# A nanobody against bacterial thymidylate synthase

The starting design is a 125-residue nanobody that lies across the strands of its target, a bacterial thymidylate synthase or one domain of it. The structures here are modeled, so every effect on binding is a prediction and not a measurement.

Target sequence: MTRRSIPDSAMLEADGEVLATHFAEEVVVLNLRDGVYYGLEDVGARIWHLLQQPISIVGLRDALVADYDVEPTRCERDVRVLVGELAAKGLIKVREDA

Starting nanobody: QVQLVESGGGSVQAGGSLRLSCAASGQTLSNFIIGWFRQAPGKEREGVAALVWYNEETYYADSVKGRFTVSLDNAKNTVYLQMNSLKPEDTALYYCAALDLRRRTGSFNDPGAYWGQGTQVTVSA

Computed backbone of the complex, before any changes:
């Protein structure tokens, strides 16, 4: 059985049919196809903004370390958790190198 | 408790227009997203358009962009779906649905979503 993880080199991008709006202190993202919604606050909202253009896990980590002065290894773990959840909900596309 | 009642469905020739209404009652809907969905016989229900109540942002499926417009009449507590340039493939039962955005991740398929009973749209060639 192949265990799935997102490779460092994979390019990630928000799905083109996902809508996003601000509600309270969150960015709410919705997959209109399935009607699945996810609320993102603080760093999660920043990650969503970075995902509007193709970016890798390492690219996300580096941008967040630059913005928030956080420890890079912990930042990368947290990024992988959120990105994994967004991918599982069909909110982002994952393009892996061959 | 929210109740939704759709109206405005009917039969029209291809190229024609219809306006659907989704009248809401029960509670204030400022924290809700309103979705329009449709289901043709033998097909899965699909999202067509959505409107965020408080800021009136709208969203459309690619299949209807440029032809359908969602709007809100806050005074009447009613959301409209204006359907122009209708095609036979737009034939379906159309539903409005409402989902409360406060503090929850969720889905229109969740038990907490409110749904109308639907209104039929039939587009003949």
């Amino acid at each position: 059985m192949t265990r799935r993880s997102i490779p460092d080199s994979a390019m990630l991008e928000a799905d083109g049919e996902v809508l996003a709006t601000h509600f309270a202190e969150e960015v709410v993202v919705l997959n209109l196809r399935d009607g699945v919604y996810y609320g993102l606050e603080d760093v999660g909202a920043r990650i969503w903004h970075l995902l509007q253009q193709p970016i890798s896990i390492v690219g996300l980590r580096d941008a967040l370390v630059a913005d928030y002065d956080v420890e890079p290894t912990r930042c990368e773990r947290d990024v992988r958790v959120l990105v994994g959840e967004l991918a599982a909900k069909g909110l982002i596309k994952v393009r892996e190198d061959a | 408790q929210v109740q939704l009642v759709e109206s405005g469905g009917g039969s029209v020739q291809a190229g024609g227009s219809l306006r659907l209404s989704c009248a809401a009652s029960g509670q204030t809907l400022s924290n809700f997203i309103i979705g329009w969905f449709r289901q043709a016989p033998g097909k899965e229900r699909e999202g067509v358009a959505a409107l965020v109540w408080y800021n009136e942002e709208t969203y459309y499926a690619d299949s209807v962009k440029g032809r359908f417009t969602v709007s809100l009449d806050n005074a009447k507590n009613t959301v409209y779906l204006q359907m122009n340039s209708l095609k036979p493939e737009d034939t379906a039962l159309y539903y409005c649905a409402a989902l409360d955005l406060r503090r929850r991740t969720g889905s229109f398929n969740d038990p907490g979503a409110y749904w109308g009973q639907g209104t039929q749209v039939t587009v003949s060639a």

Numbering runs sequentially along each chain and follows no antibody scheme. The nanobody's CDR2 loop covers target Leu19 through Phe23, with Asn55 and Glu57 hydrogen bonding to target Thr21. In CDR3, Gly106 and Phe108 pair backbone to backbone with target Tyr37 and Gly35, while Leu101 rests against target Phe23 and Tyr37.

All substitutions are in the nanobody, and each design is built on and compared with the incumbent, the best so far.

## CDR2 and CDR3 along the target's strands

What does p.Asn55Ile/p.Asn109Asp do to the starting design?

Result: Predicted binding is weaker. The model cannot place this design reliably, so its contacts are unknown. Isoleucine cannot supply Asn55's hydrogen bond to target Thr21, and Asp109 puts a negative charge where asparagine grazed target Asp34. Either could be responsible.

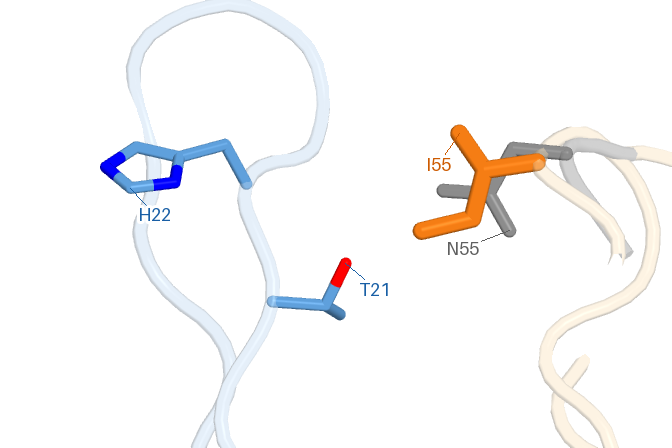
The p.Asn55Ile site by target Thr21 and His22, with the old side chain gray, the new one orange and target residues blue. Throughout, dashed lines are the polar contacts of just the one model drawn; a bond that most other predictions lack is treated as absent in the text.

How does p.Ser107Asn fare?

Result: The prediction is about level, so the incumbent stays. Asparagine still touches target Val36 but lacks serine's hydrogen bond to the Gly35 backbone. New packing, of nanobody Phe37 on target Gly35 and Leu101 on target Val28, may compensate.

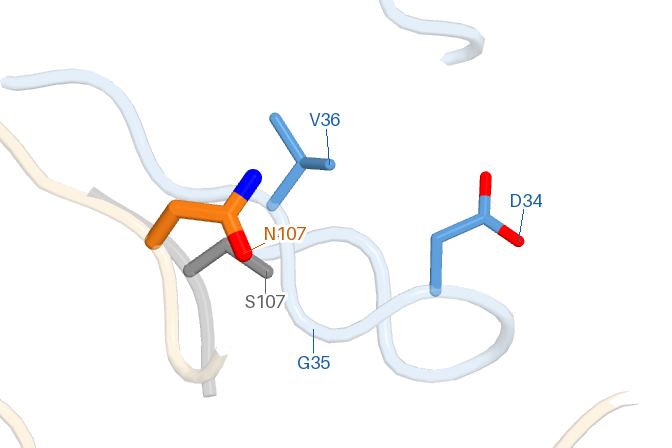
p.Ser107Asn beside target Asp34, Gly35 and Val36.

What happens with the aromatic pair p.Thr105Phe/p.Phe108Trp?

Result: Predicted binding hardly changes, and the pair is set aside. Position 105 trades target Tyr38 for Lys89. Trp108 covers target Leu30 and Gly35 as phenylalanine did, but without the backbone hydrogen bond. Together, the larger side chains bring no net benefit.

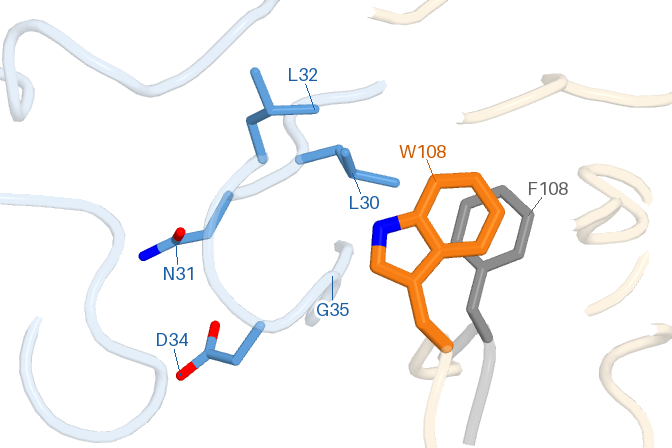
p.Phe108Trp near target Leu30, Leu32 and Gly35.

What comes of trimming a CDR2 side chain with p.Tyr59Ala?

Result: It comes out ahead in the prediction and becomes the incumbent. Alanine gives up tyrosine's hydrogen bond to the target Ala20 backbone but still touches Leu19. Nanobody Glu57 now packs against target Thr21, Leu101 meets target Val28, and framework Lys65 hydrogen bonds to the target Gly16 backbone. Removing the ring probably lets the surfaces settle together.

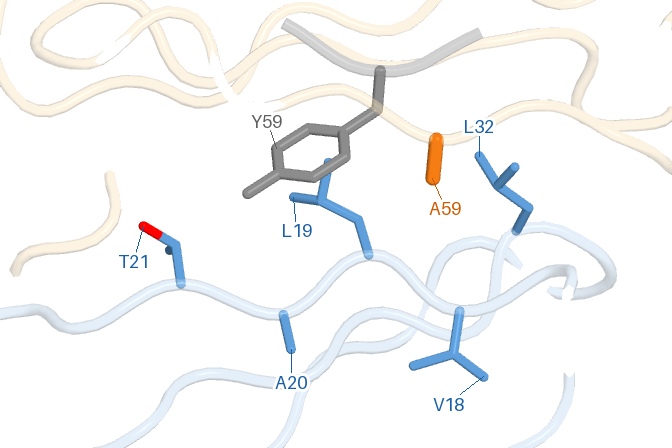
p.Tyr59Ala facing target Leu19, Ala20 and Thr21.

## The surface around target Phe23, Val36 and Tyr37

Where does p.Leu101Ala/p.Ser107Asp land?

Result: This design is a poorer predicted binder. Ala101 keeps target Phe23 but no longer reaches Val28, while Asp107 stays on target Val36. Nanobody Ile33 also loses target Leu30. Thinner hydrophobic packing or a charge against valine could explain the drop, and the pair does not tell us which.

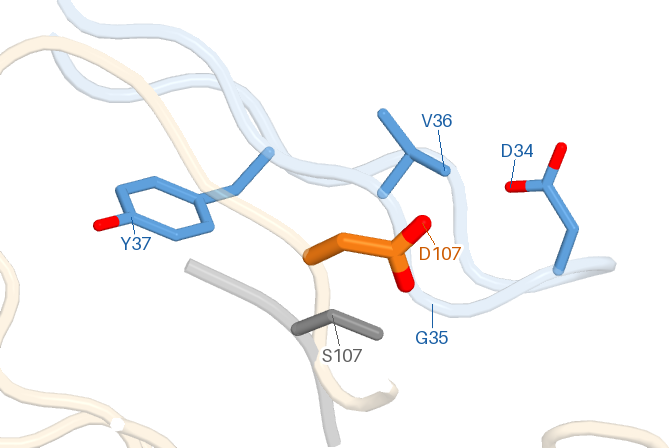
p.Ser107Asp alongside target Gly35, Val36 and Tyr37.

What if p.Tyr54Glu replaces a ring with an acid?

Result: It is about as likely to bind, by the model, and is not kept. Tyrosine hydrogen bonds to the target His22 backbone and leans on Phe23, whereas glutamate makes no lasting contact. Those tyrosine interactions apparently contribute little on balance.

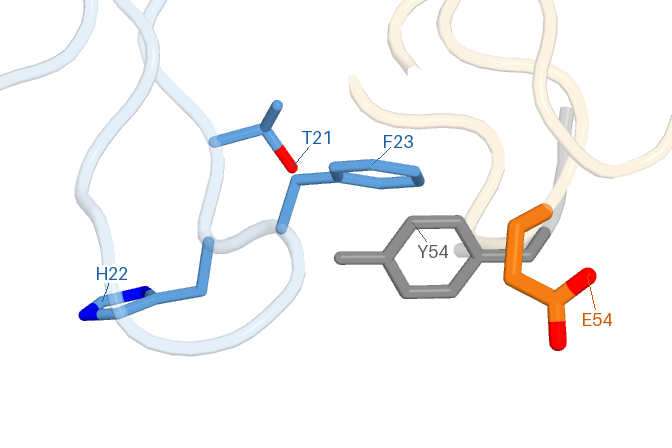
p.Tyr54Glu near target Thr21, His22 and Phe23.

How does p.Leu99Val/p.Ala113Ser compare?

Result: Predicted binding is stronger, and both substitutions carry forward. Val99 touches target Tyr37 as leucine did, and position 113 has no persistent target contact before or after. Nanobody Thr105 regains its packing on target Tyr38. A subtle shift in CDR3 is plausible, but neither substitution can be credited alone.

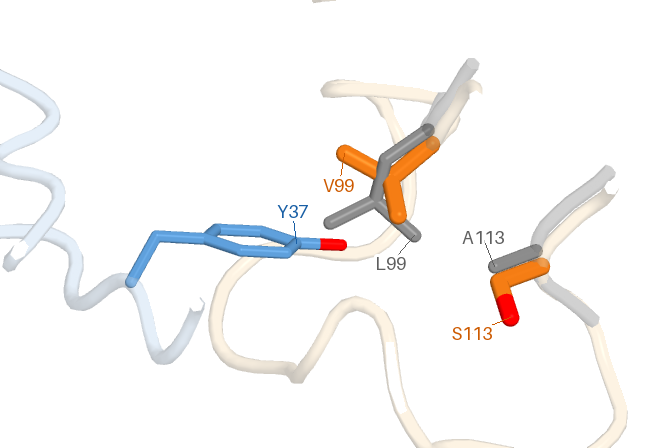
p.Leu99Val/p.Ala113Ser, shown with target Tyr37.

## The CDR3 backbone pairing

What is the effect of p.Ser107Tyr?

Result: The design falls behind in the prediction. Serine sits against target Val36, but tyrosine leaves it and only brushes Tyr37 and Gly39. Nanobody Asp100 loses its backbone hydrogen bond to target Tyr37, and Thr105 loses target Tyr38. The ring seems too large for serine's place.

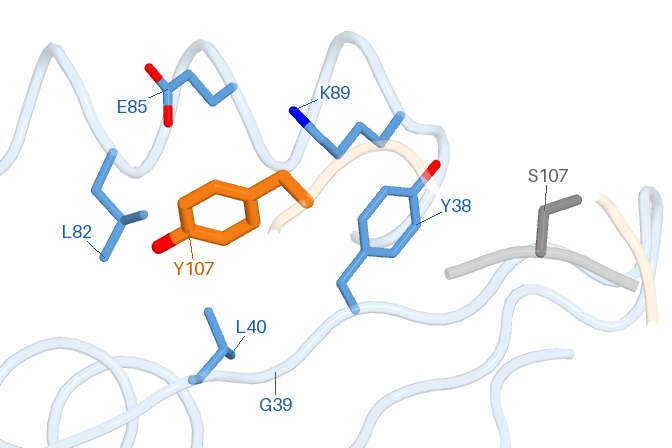
p.Ser107Tyr, with the old nanobody overlaid on the new pose, near target Tyr38, Gly39 and Lys89.

What about two neighboring isoleucines, p.Thr105Ile/p.Gly106Ile?

Result: It is predicted to bind far worse. Ile106 preserves the backbone pairing with target Tyr37. Ile105 swaps packing on target Tyr38 for a backbone hydrogen bond to Tyr37, while nanobody Asp100 loses its own. These modest changes hardly explain the drop, though a branched residue may strain the backbone where glycine was.

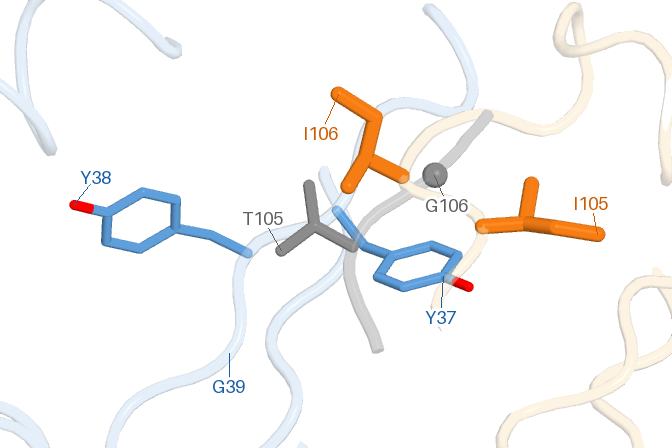
p.Thr105Ile/p.Gly106Ile along target Tyr37, Tyr38 and Gly39.

How does the model treat p.Asp100His/p.Gly106Asp?

Result: Predicted binding is much weaker. Both positions retain their backbone hydrogen bonds to target Tyr37, and Asp106 adds packing against it, so the contacts offer no explanation. Glycine can adopt backbone angles that other residues resist, which may matter here, but His100 could also be the cause.

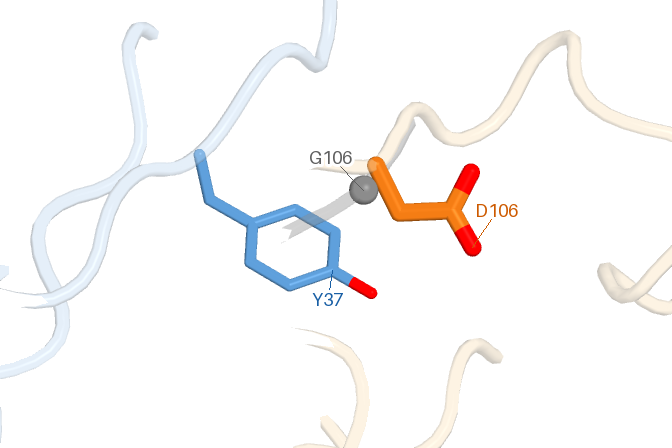
p.Gly106Asp next to target Tyr37.

## CDR2 over target Leu19 and Thr21

What follows from p.Ala59Thr/p.Gly106Met?

Result: This pair is less likely to bind, by the model. Thr59 adds target Val18 and Leu32 to alanine's contact with Leu19. Met106 maintains the pairing with target Tyr37, but nanobody Thr105 slips off Tyr38. Crowding at 59, the loss of glycine, or both could be at work.

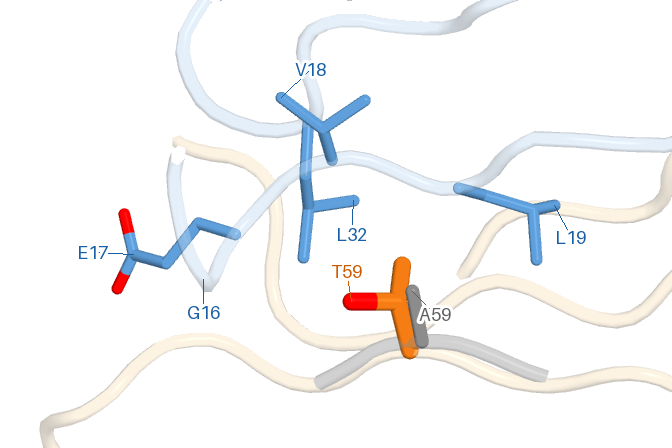
p.Ala59Thr among target Val18, Leu19 and Leu32.

What does adding a hydroxyl with p.Ala50Ser do?

Result: It makes a poorer predicted binder. Both residues lie just within reach of target Leu19, Leu30 and Leu32, and nanobody Tyr54 loses its packing on target Phe23. A hydroxyl among leucines probably gives up water without finding a new partner.

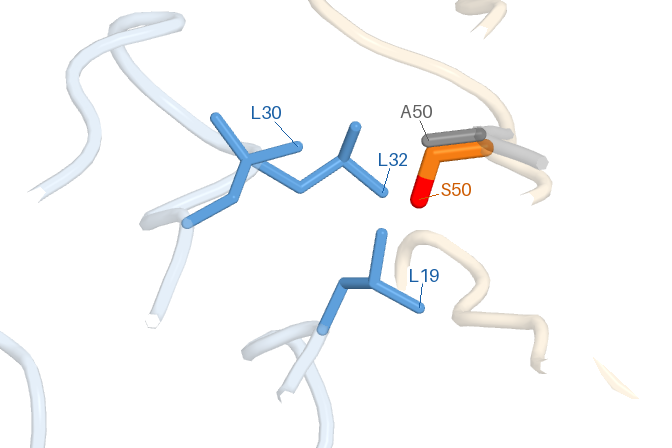
p.Ala50Ser facing target Leu19, Leu30 and Leu32.

How does the conservative p.Val52Leu turn out?

Result: It lands far behind in the prediction. Valine spans target Leu19 and Thr21, whereas leucine touches only Thr21, and nanobody Asp100 loses its backbone hydrogen bond to target Tyr37. Both side chains are hydrophobic, so valine's compact shape is the likely difference.

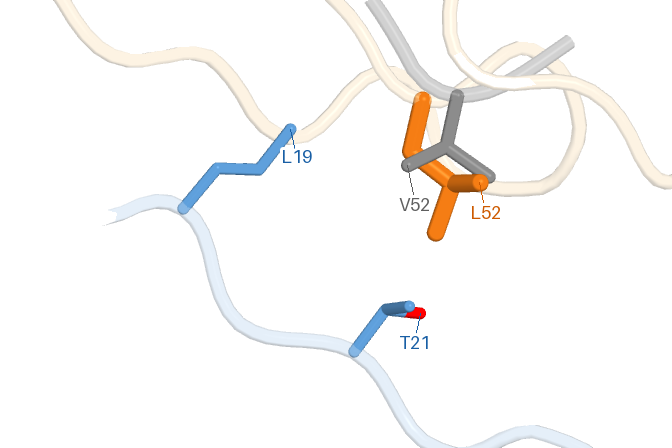
p.Val52Leu over target Leu19 and Thr21.

## The hydrophobic patches at target Phe23 and Leu19

What happens under p.Leu101Gln/p.Arg104Ser?

Result: The design is predicted to bind much worse. Gln101 holds target Phe23 but loses Val28. Ser104 forms a backbone hydrogen bond with target Gly39, where arginine only skimmed Tyr37 through Gly39. A polar amide on a hydrophobic patch is a plausible cost, although removing arginine may contribute.

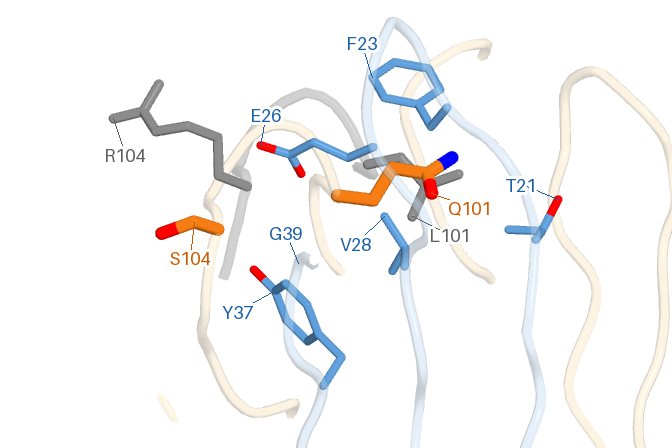
p.Leu101Gln/p.Arg104Ser with target Phe23, Glu26, Val28, Tyr37 and Gly39.

What does a larger ring do in p.Tyr54Trp?

Result: This is a better predicted binder and the new incumbent. Tryptophan drops the hydrogen bond to the target His22 backbone but covers Thr21 as well as Phe23. CDR3 adjusts too: Leu101, Thr105 and Gly106 gain contacts with target Tyr37, while Asp100 lets go of it and Thr105 leaves Tyr38. Since glutamate here was neutral, the broader ring seems to add packing that tyrosine could not.

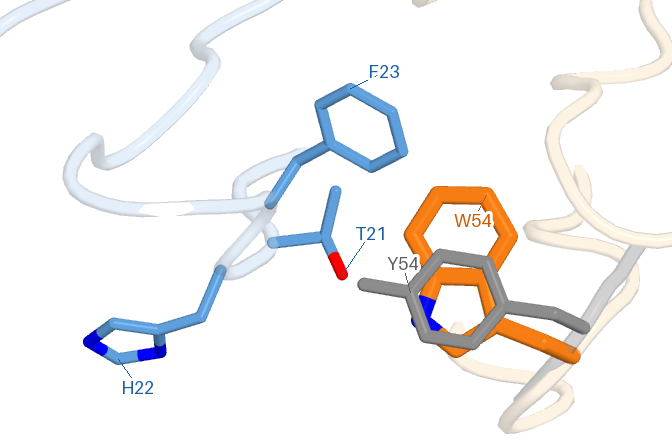
p.Tyr54Trp against target Thr21, His22 and Phe23.

How does p.Ala59Leu change things?

Result: Predicted binding is far weaker. Leucine reaches target Glu17, Val18 and Leu32 in addition to Leu19. However, nanobody Ile33 loses target Leu19, Lys65 loses the target Gly16 backbone, and Thr105 loses its backbone bond to target Tyr37. The extra bulk appears to prop the interface open, consistent with the tyrosine and threonine designs.

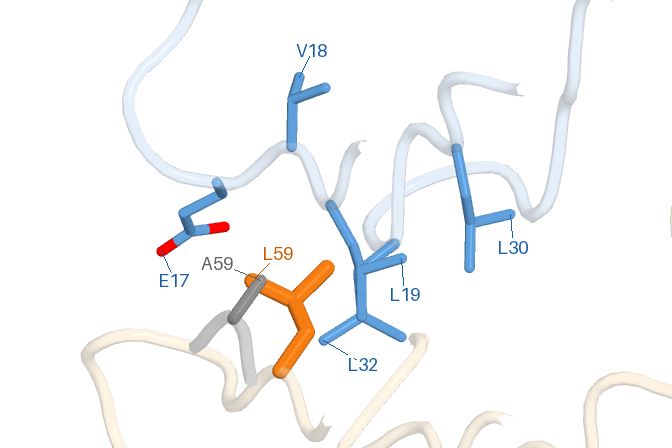
p.Ala59Leu amid target Glu17, Val18, Leu19 and Leu32.

What comes of p.Leu101Phe/p.Phe108Ile?

Result: It is much less likely to bind, by the model. Phe101 keeps target Phe23 and Val28 but loses Tyr37, and Ile108 keeps target Gly35 but loses Leu30. Nanobody Asn31 and Trp54 both come off target Phe23, and Trp54 also leaves Thr21. Nanobody Arg104 gains a backbone bond to target Gly39 and a salt bridge to Glu41, which apparently cannot offset the lost packing.

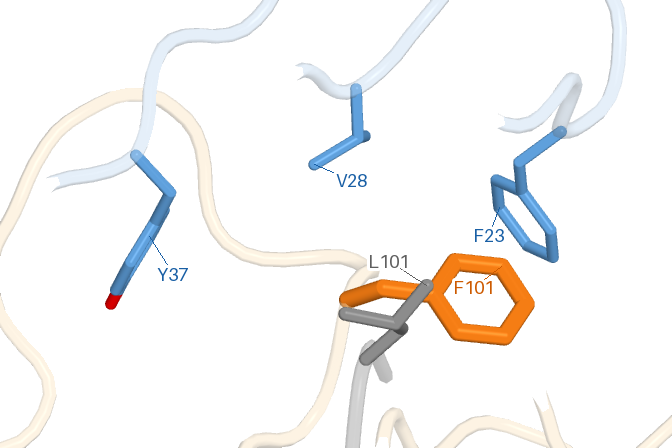
p.Leu101Phe near target Phe23, Val28 and Tyr37.

## The full interface and what the target wants

The best design overall is p.Tyr54Trp/p.Tyr59Ala/p.Leu99Val/p.Ala113Ser. It is a far better predicted binder than the start, and the model is confident in its interface.

Final nanobody: QVQLVESGGGSVQAGGSLRLSCAASGQTLSNFIIGWFRQAPGKEREGVAALVWWNEETAYADSVKGRFTVSLDNAKNTVYLQMNSLKPEDTALYYCAAVDLRRRTGSFNDPGSYWGQGTQVTVSA

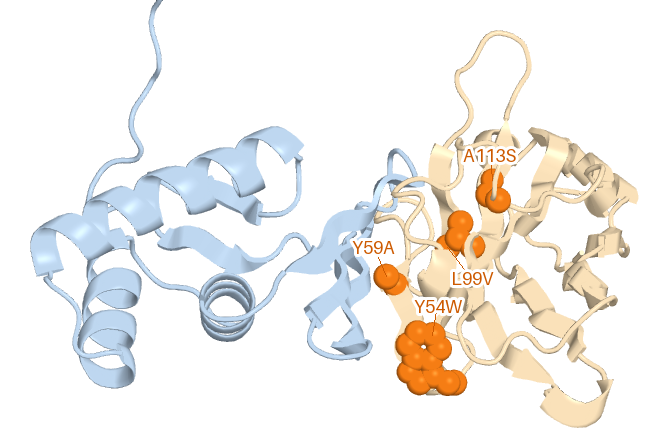
The final complex, with the target pale blue, the nanobody pale orange and side chains that differ from the start as orange spheres.

In CDR2, the predictions favor a broad aromatic at 54 over target Thr21 and Phe23, and compact hydrophobic residues toward target Leu19: Ala50, Val52 and Ala59. Polar Asn55 and Glu57 hydrogen bond to target Thr21, and framework Lys65 reaches the target Gly16 backbone.

In CDR3, they favor Leu101 bridging target Phe23, Val28 and Tyr37, Gly106 paired with target Tyr37, a small residue at 107 on target Val36, and a ring at 108 over target Leu30. Val99 and Ser113 are supported as a pair. Every design that replaces Leu101 or Gly106 falls behind, though each also carries a second substitution.

The predictions argue against bulk at 52, 59 and 107, and against a hydroxyl at 50 among the target's leucines. They favor a side chain that lets its neighbors stay seated over one that merely touches more of the target.